Client: The target is ureidoacrylate amidohydrolase RutB from Escherichia coli O6:H1.

Target sequence: MPRPSPCADSGGGMMTTLTARPEAITFDPQQTALIVVDMQNAYATPGGYLDLAGFDVSTTRPVIANIQTAVTAARTAGMLIIWFQNGWDEQYVEAGGPGSPNFHKSNALKTMRNQPQLQGKLLAKGSWDYQLVDELVPQPGDIVLPKPRYSGFFNTPLDSILRSRGIRHLVFTGIATNVCVESTLRDGFFLEYFGVVLEDATHQAGPEFAQKAALFNIETFFGWVSDVETFCDALSSTSFARIA

Starting binder: RRIFGMTDEELDDEFARFNAADPEEKRRLAREMLRHMHENRELVKSPADRALGRFLRKFLIDAIQ

Backbone model:
């Protein structure tokens, strides 16, 4: 800590320049977090909520491999990895009752009301439905956060965690692009974070135009859009200082 | 899935071992990992995974210095 150095400060470490839309963005991996949003059995695995509700989860499964690649690269580069899990307590107190917009808008809550055999089964903390997919395993040093609504900033300690670590850049992956991913990135923008989405490590809820619309909003107004290959190549071009 | 014949967990474990090692062991592990990645480079198929491979190799090469 005491470092009297007569030399000029080098700026605190390595900088990565990432090709992105609408333009390149530069970050320090050690002051950047990679965020994996809601990669849970509920959304991505046969037997989970969406599969039980009759939706095809096969379109989401290829994204898992891209997230694995991004997470390995990010962790190796010294980025903080944050995993979000969307859901509620076993009694659904956190989901809200009829006085909450969430009660009326949440497809999981509506599905359970309309399909009695599913009541108590969807996105409940402690259930297999709520767990991250088997392929995506948090490691020591990663942070795993529950979130009761779409935005990862809403009623979570995310902002405090990021500020305490001097993190100002966020790289987003996960699902759904146009819901939890976009809402978290947009909240981050209002809180003075620089948000990047890796488009091929995301998947939309709904039709393909929803993906394009979310990426348009991010590119044009709220952040930057890149992809996993470009992300890994940017890290390849970075000069990493030895820490040990 | 597998990268260079390794699962994601195996790959994460190897880099965790590397990161925890002292400098001489780091150099030994880096040389070993680089050899393995080169010998298994044909097993890496997707553009993103090839880009990951380029990054991991660069990271290890820099460590050997």
């Amino acid at each position: 800590m005491p470092r009297p150095s007569p030399c000029a400060d080098s700026g605190g470490g390595m900088m990565t320049t990432l090709t992105a839309r609408p333009e390149a963005i530069t970050f320090d991996p050690q002051q950047t977090a990679l965020i994996v949003v809601d990669m849970q059995n509920a959304y991505a695995t046969p037997g989970g909520y969406l599969d039980l509700a009759g939706f095809d989860v096969s379109t989401t499964r290829p994204v898992i491999a891209n997230i694995q690649t991004a997470v390995t690269a990010a962790r190796t580069a010294g980025m903080l990895i944050i995993w979000f899990q969307n859901g509620w307590d076993e009694q659904y107190v956190e989901a809200g009752g009829p006085g909450s917009p969430n009660f009326h808008k949440s497809n999981a809550l509506k599905t359970m009301r309309n399909q009695p055999q599913l009541q108590g089964k969807l996105l409940a903390k402690g259930s297999w439905d709520y767990q991250l997919v088997d392929e995506l395993v948090p490691q020591p040093g990663d942070i795993v956060l529950p979130k009761p609504r779409y935005s990862g900033f809403f009623n979570t300690p995310l902002d405090s965690i990021l500020r305490s670590r001097g993190i100002r850049h966020l790289v987003f992956t996960g699902i759904a692009t146009n819901v939890c991913v976009e809402s978290t990135l947009r909240d981050g923008f209002f809180l003075e974070y620089f948000g990047v989405v890796l488009e091929d490590a995301t998947h939309q809820a709904g039709p393909e135009f929803a993906q394009k619309a979310a990426l348009f909003n991010i590119e044009t107004f709220f952040g930057w859009v890149s992809d996993v290959e470009t992300f890994c190549d940017a890290l390849s071009s970075t000069s990493f200082a030895r820490i040990a | 899935r597998r990268i260079f014949g390794m699962t994601d967990e195996e790959l994460d474990d190897e880099f965790a071992r590397f990161n925890a090692a002292d400098p001489e062991e780091k150099r030994r592990l880096a040389r070993e990992m680089l050899r393995h990645m080169h010998e298994n480079r044909e097993l890496v198929k997707s553009p993103a995974d090839r880009a990951l491979g380029r990054f991991l190799r660069k990271f290890l090469i820099d460590a050997i210095q």

Consultant: Every structure and effect described here comes from computational prediction rather than measurement.

Client: What does Q65F do to the starting binder?

Consultant: It is predicted to impair binding severely. The binder's terminal Q65 makes a backbone hydrogen bond with target R242, whereas the variant cannot be placed reliably. Phenylalanine has the same backbone, so that bond alone doesn't explain the loss.

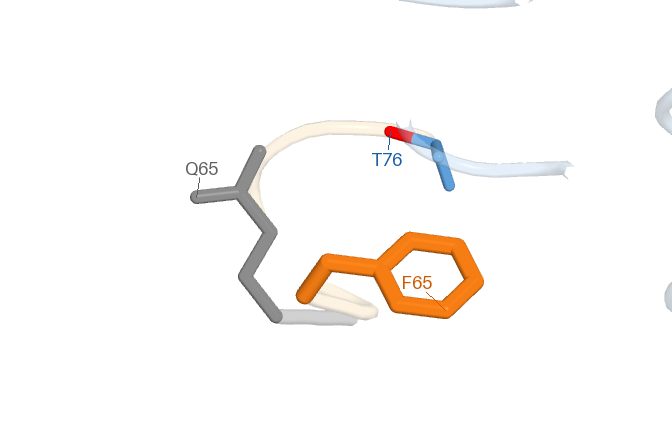
Q65F near target T76, with the old binder overlaid on the new pose (old side chain gray, new orange, target residues blue). In every panel, a dashed line is a polar contact in that particular model; the text counts only contacts that most of the models share.

Client: And A51T, in helix 3?

Consultant: The modelled interaction gets much weaker, so the start remains the running best. A51 rests against target E229, and with threonine no dependable binding arrangement emerges. A branched side chain may crowd this spot or suit the helix poorly.

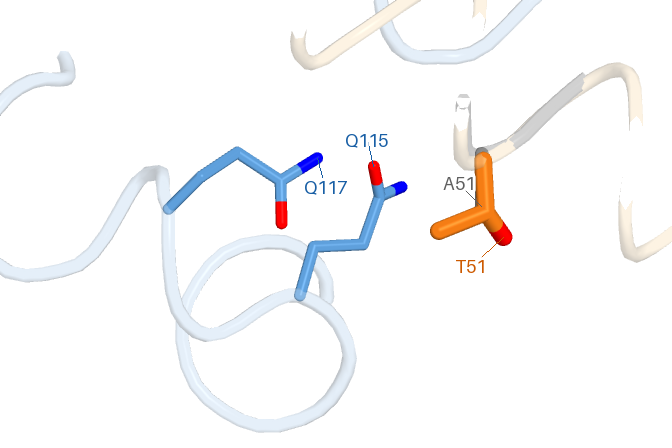
A51T with target Q115 and Q117, the old binder overlaid on the new pose.

Client: How about F15M+F59K?

Consultant: The pair is predicted to improve binding and becomes the running best. Both phenylalanines lie against target T76. Afterwards K59 in helix 3 keeps that contact, while M15 in helix 1 only grazes it. Binder D12 gains a hydrogen bond to target T72, and binder N19 one to the T76 backbone, although contacts with target F240 and R242 disappear. Less bulk may let helix 1 settle closer, but neither change can be credited alone.

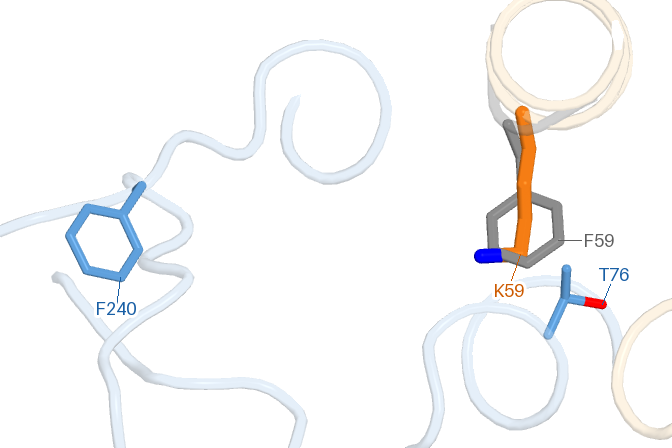
F59K with target T76 and F240.

Client: What happens with A51H on that background?

Consultant: Predicted binding falls sharply. Alanine's contact with target E229 gives way to an uncertain placement of the binder. As with threonine, the likely problem is too little room.

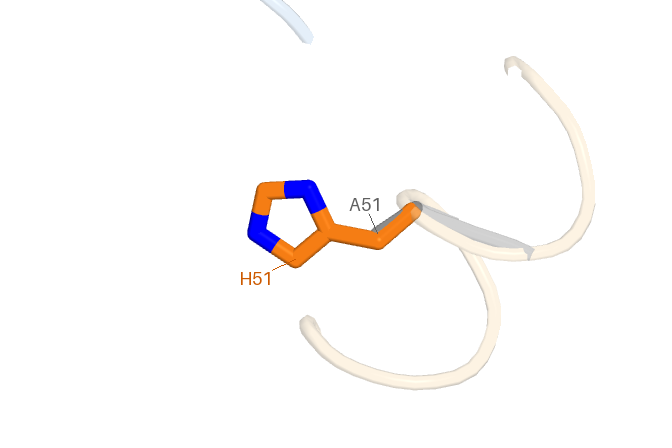
A51H, with the old binder superimposed on the new pose.

Client: And A16Q, in helix 1?

Consultant: The modelled interaction gets stronger, and the change joins the running best. A16 has no consistent contact with the target, while glutamine reaches target R75. Its length probably extends the interface.

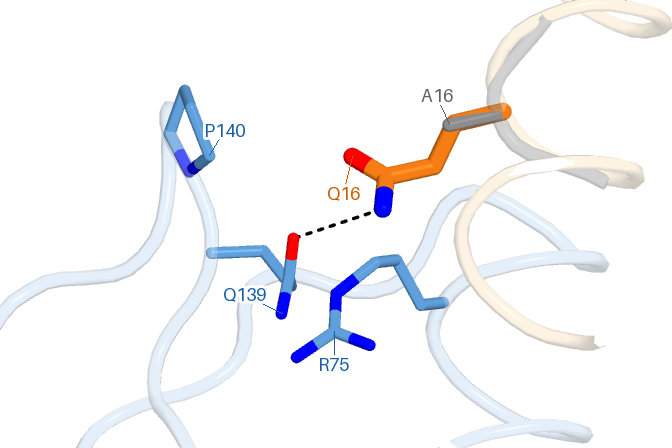
A16Q with target R75, Q139 and P140.

Client: What does K59T do?

Consultant: Predicted binding is essentially unchanged, so K59 stays. Threonine only brushes target T76, where lysine packs, and binder M15 loses its touch on T76. Those contacts seem to contribute little here.

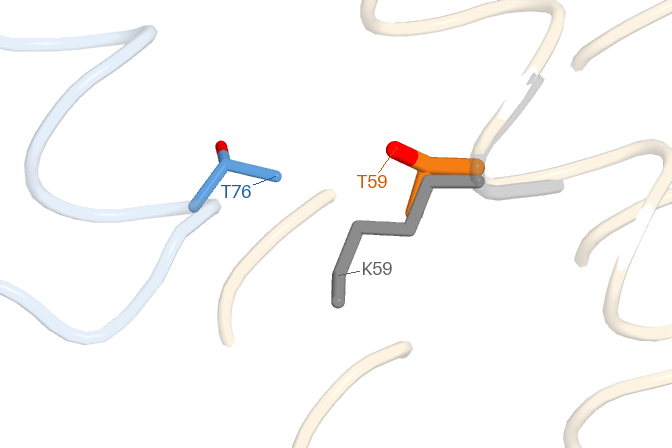
K59T with target T76.

Client: How does P47H fare?

Consultant: It is predicted to impair binding greatly. In the running best, P47 of helix 3 sits against target E229. Histidine's contacts are unknown, so a role for proline's rigid ring in shaping the helix is only a guess.

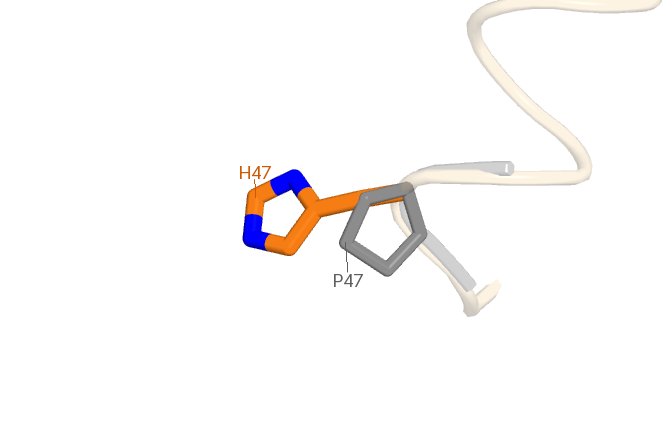
P47H, with the old binder overlaid on the new pose.

Client: What about M15T+Q16N?

Consultant: Together they make the modelled interaction far weaker. T15 scarcely reaches target T76, which methionine contacts, and N16 trades glutamine's packing on target R75 for a hydrogen bond to target Q139. Binder D12 also meets Q139, but binder L11 loses target T72, and binder N19 and K59 lose T76. Helix 1 may shift toward the Q139 loop at the expense of the target helix, though the two changes cannot be judged separately.

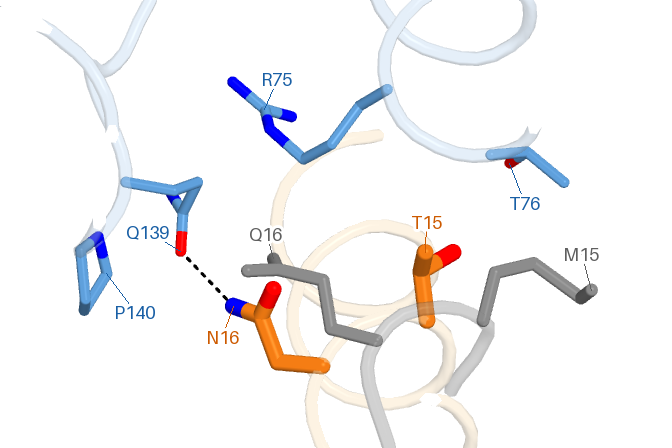
M15T+Q16N with target R75, T76, Q139 and P140.

Client: And L52I?

Consultant: A large loss of binding is predicted. From helix 3, L52 nestles against target T69, T72 and A73, while the variant has no trustworthy placement. Isoleucine is similarly hydrophobic but branches nearer the backbone, which suggests that shape matters on this patch.

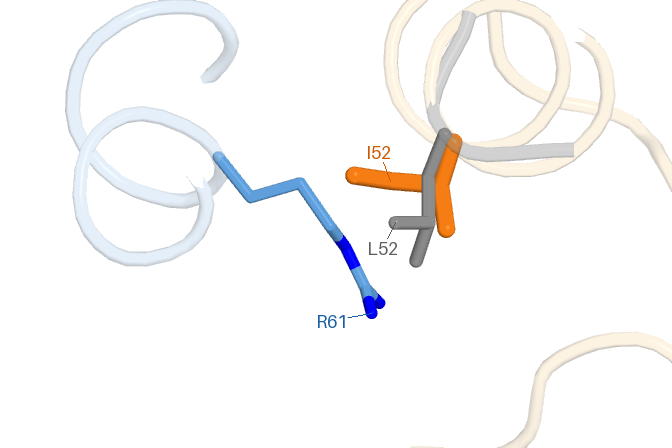
L52I with target R61, the old binder superimposed on the new pose.

Client: What comes of P47N+A51R?

Consultant: The modelled interaction weakens drastically. Both original residues touch target E229, and the variant finds no convincing fit. Arginine could in principle pair with that glutamate, but no benefit shows. Either change could be responsible, since single changes at both positions also fare badly.

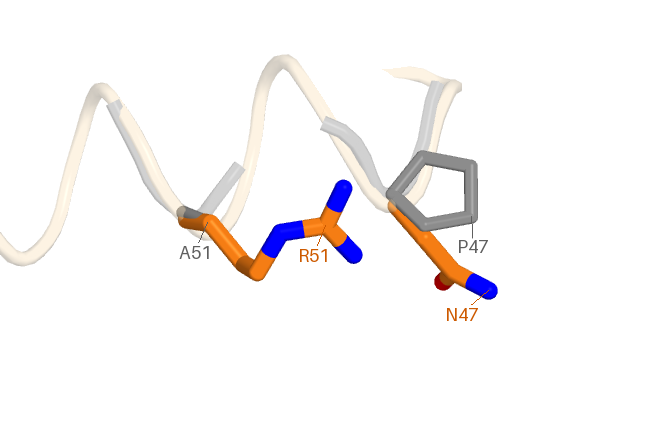
P47N+A51R, with the old binder overlaid on the new pose.

Client: How about F55S?

Consultant: It is predicted to impair binding heavily. F55 in helix 3 spans two target helices, touching A73, T76 and A77 on one and L235 and S236 on the other, with a backbone hydrogen bond to S236. With serine, the binder's position becomes uncertain. A small polar group presumably cannot fill the space the ring occupies.

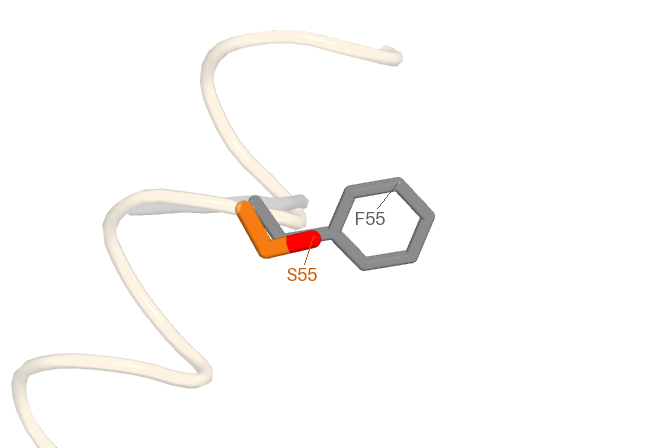
F55S, with the old binder superimposed on the new pose.

Client: And K58Q, further along that helix?

Consultant: The modelled interaction holds about level, and the running best keeps K58. Lysine leans on target S236, while glutamine just skims target S236 and S239. A positive charge appears dispensable here.

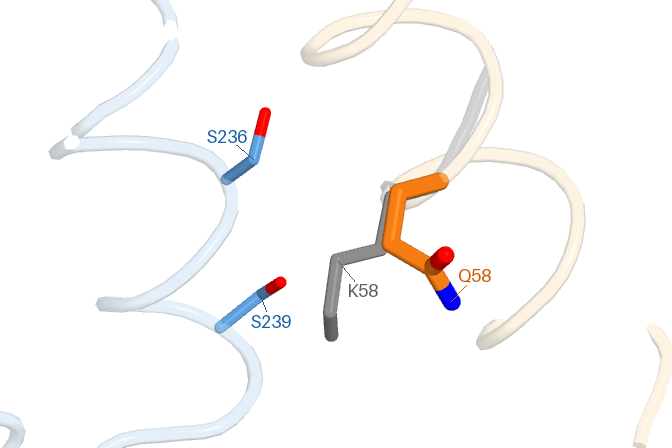
K58Q with target S236 and S239.

Client: What about K58D?

Consultant: Predicted binding gets much weaker. Aspartate hardly contacts target S236, and a new salt bridge from binder D62 and hydrogen bond from binder Q65, both to target R242, don't compensate. Glutamine also loosens the S236 contact, so the likelier causes are repulsion from nearby target D233 or aspartate's poor fit in helices.

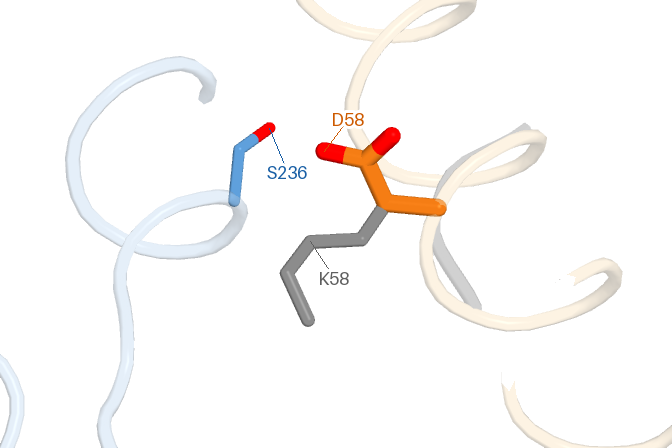
K58D with target S236.

Client: What does R1H do?

Consultant: This change is predicted to impair binding. From the binder's opening loop, R1 lies against target A65 and Q68 and hydrogen bonds to Q68, T69 and the A65 backbone. Histidine retains the packing and the Q68 bond but loses the others, probably because it lacks arginine's reach and multiple donors.

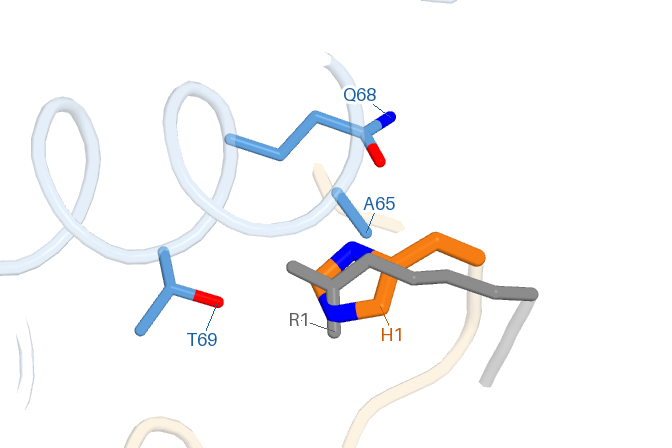
R1H with target A65, Q68 and T69.

Client: And K59H?

Consultant: The modelled interaction gets slightly stronger, so H59 enters the running best. Both lysine and histidine rest on target T76, and the contacts don't explain the small gain.

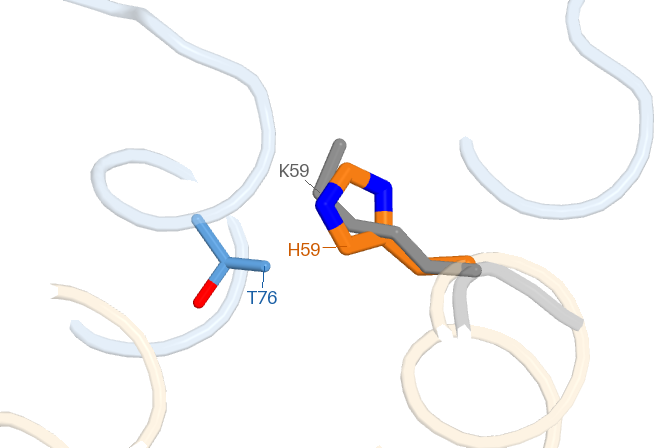
K59H with target T76.

Client: How does D8A fare, in helix 1?

Consultant: It is predicted to improve binding and is kept. D8 both touches and hydrogen bonds to target Q68, whereas alanine only touches it. Binder R1 also loses its packing on Q68 and its bond to the target A65 backbone, and binder D12 its bond to target T72. Lost contacts cannot explain a gain, but alanine may stabilize the helix or avoid the cost of partly burying a charge.

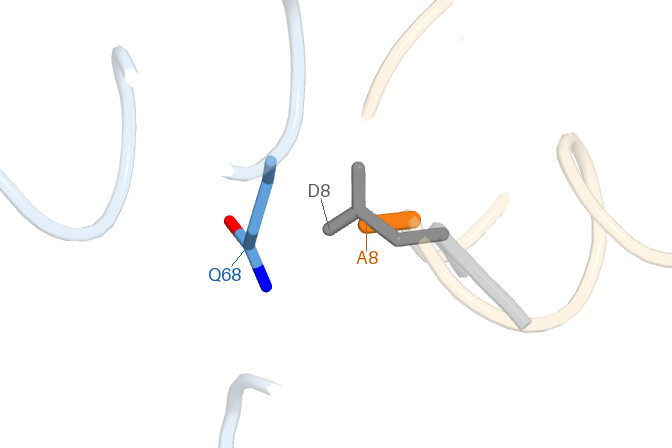
D8A with target Q68.

Client: Which variant is best overall?

Consultant: The one carrying D8A+F15M+A16Q+F59H. Its interface is modelled confidently, and its predicted binding is far stronger than that of the start.

Its sequence: RRIFGMTAEELDDEMQRFNAADPEEKRRLAREMLRHMHENRELVKSPADRALGRFLRKHLIDAIQ

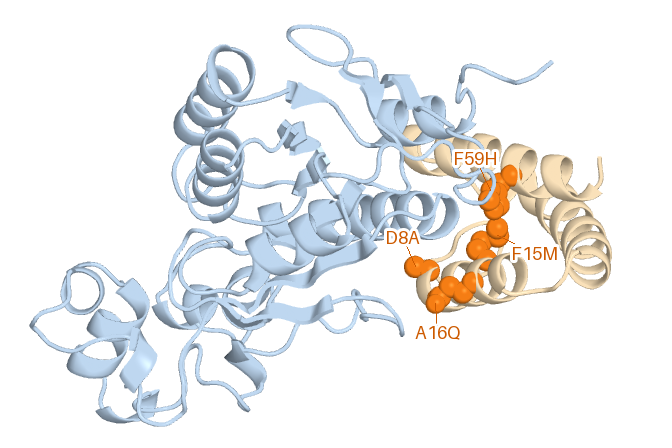
The whole final complex, with the target pale blue, the binder pale orange and side chains that differ from the start as orange spheres.

Client: What does this target want from a binder?

Consultant: The predictions favor a hydrophobic center on helix 3, with leucine at binder position 52 against target T69, T72 and A73, and phenylalanine at 55 bridging the two target helices. Beside it they favor a small alanine at 51, facing target E229, and proline at 47.

Around that center, they favor long polar side chains: binder R1 bonding to target Q68 and T69, and binder Q16 reaching target R75 and Q139. Salt bridges from binder D12 to target R75, and from binder R54 to target E229 and D233, also feature, though no variant tests them. In the binder, alanine is preferred to aspartate at 8, histidine has a slight edge at 59, and methionine at 15 is supported only as part of a pair.

The predictions argue against enlarging binder residue 51, isoleucine at 52, serine at 55, aspartate at 58, histidine at 1 or 47, phenylalanine at 65, and shortening 15 and 16 together.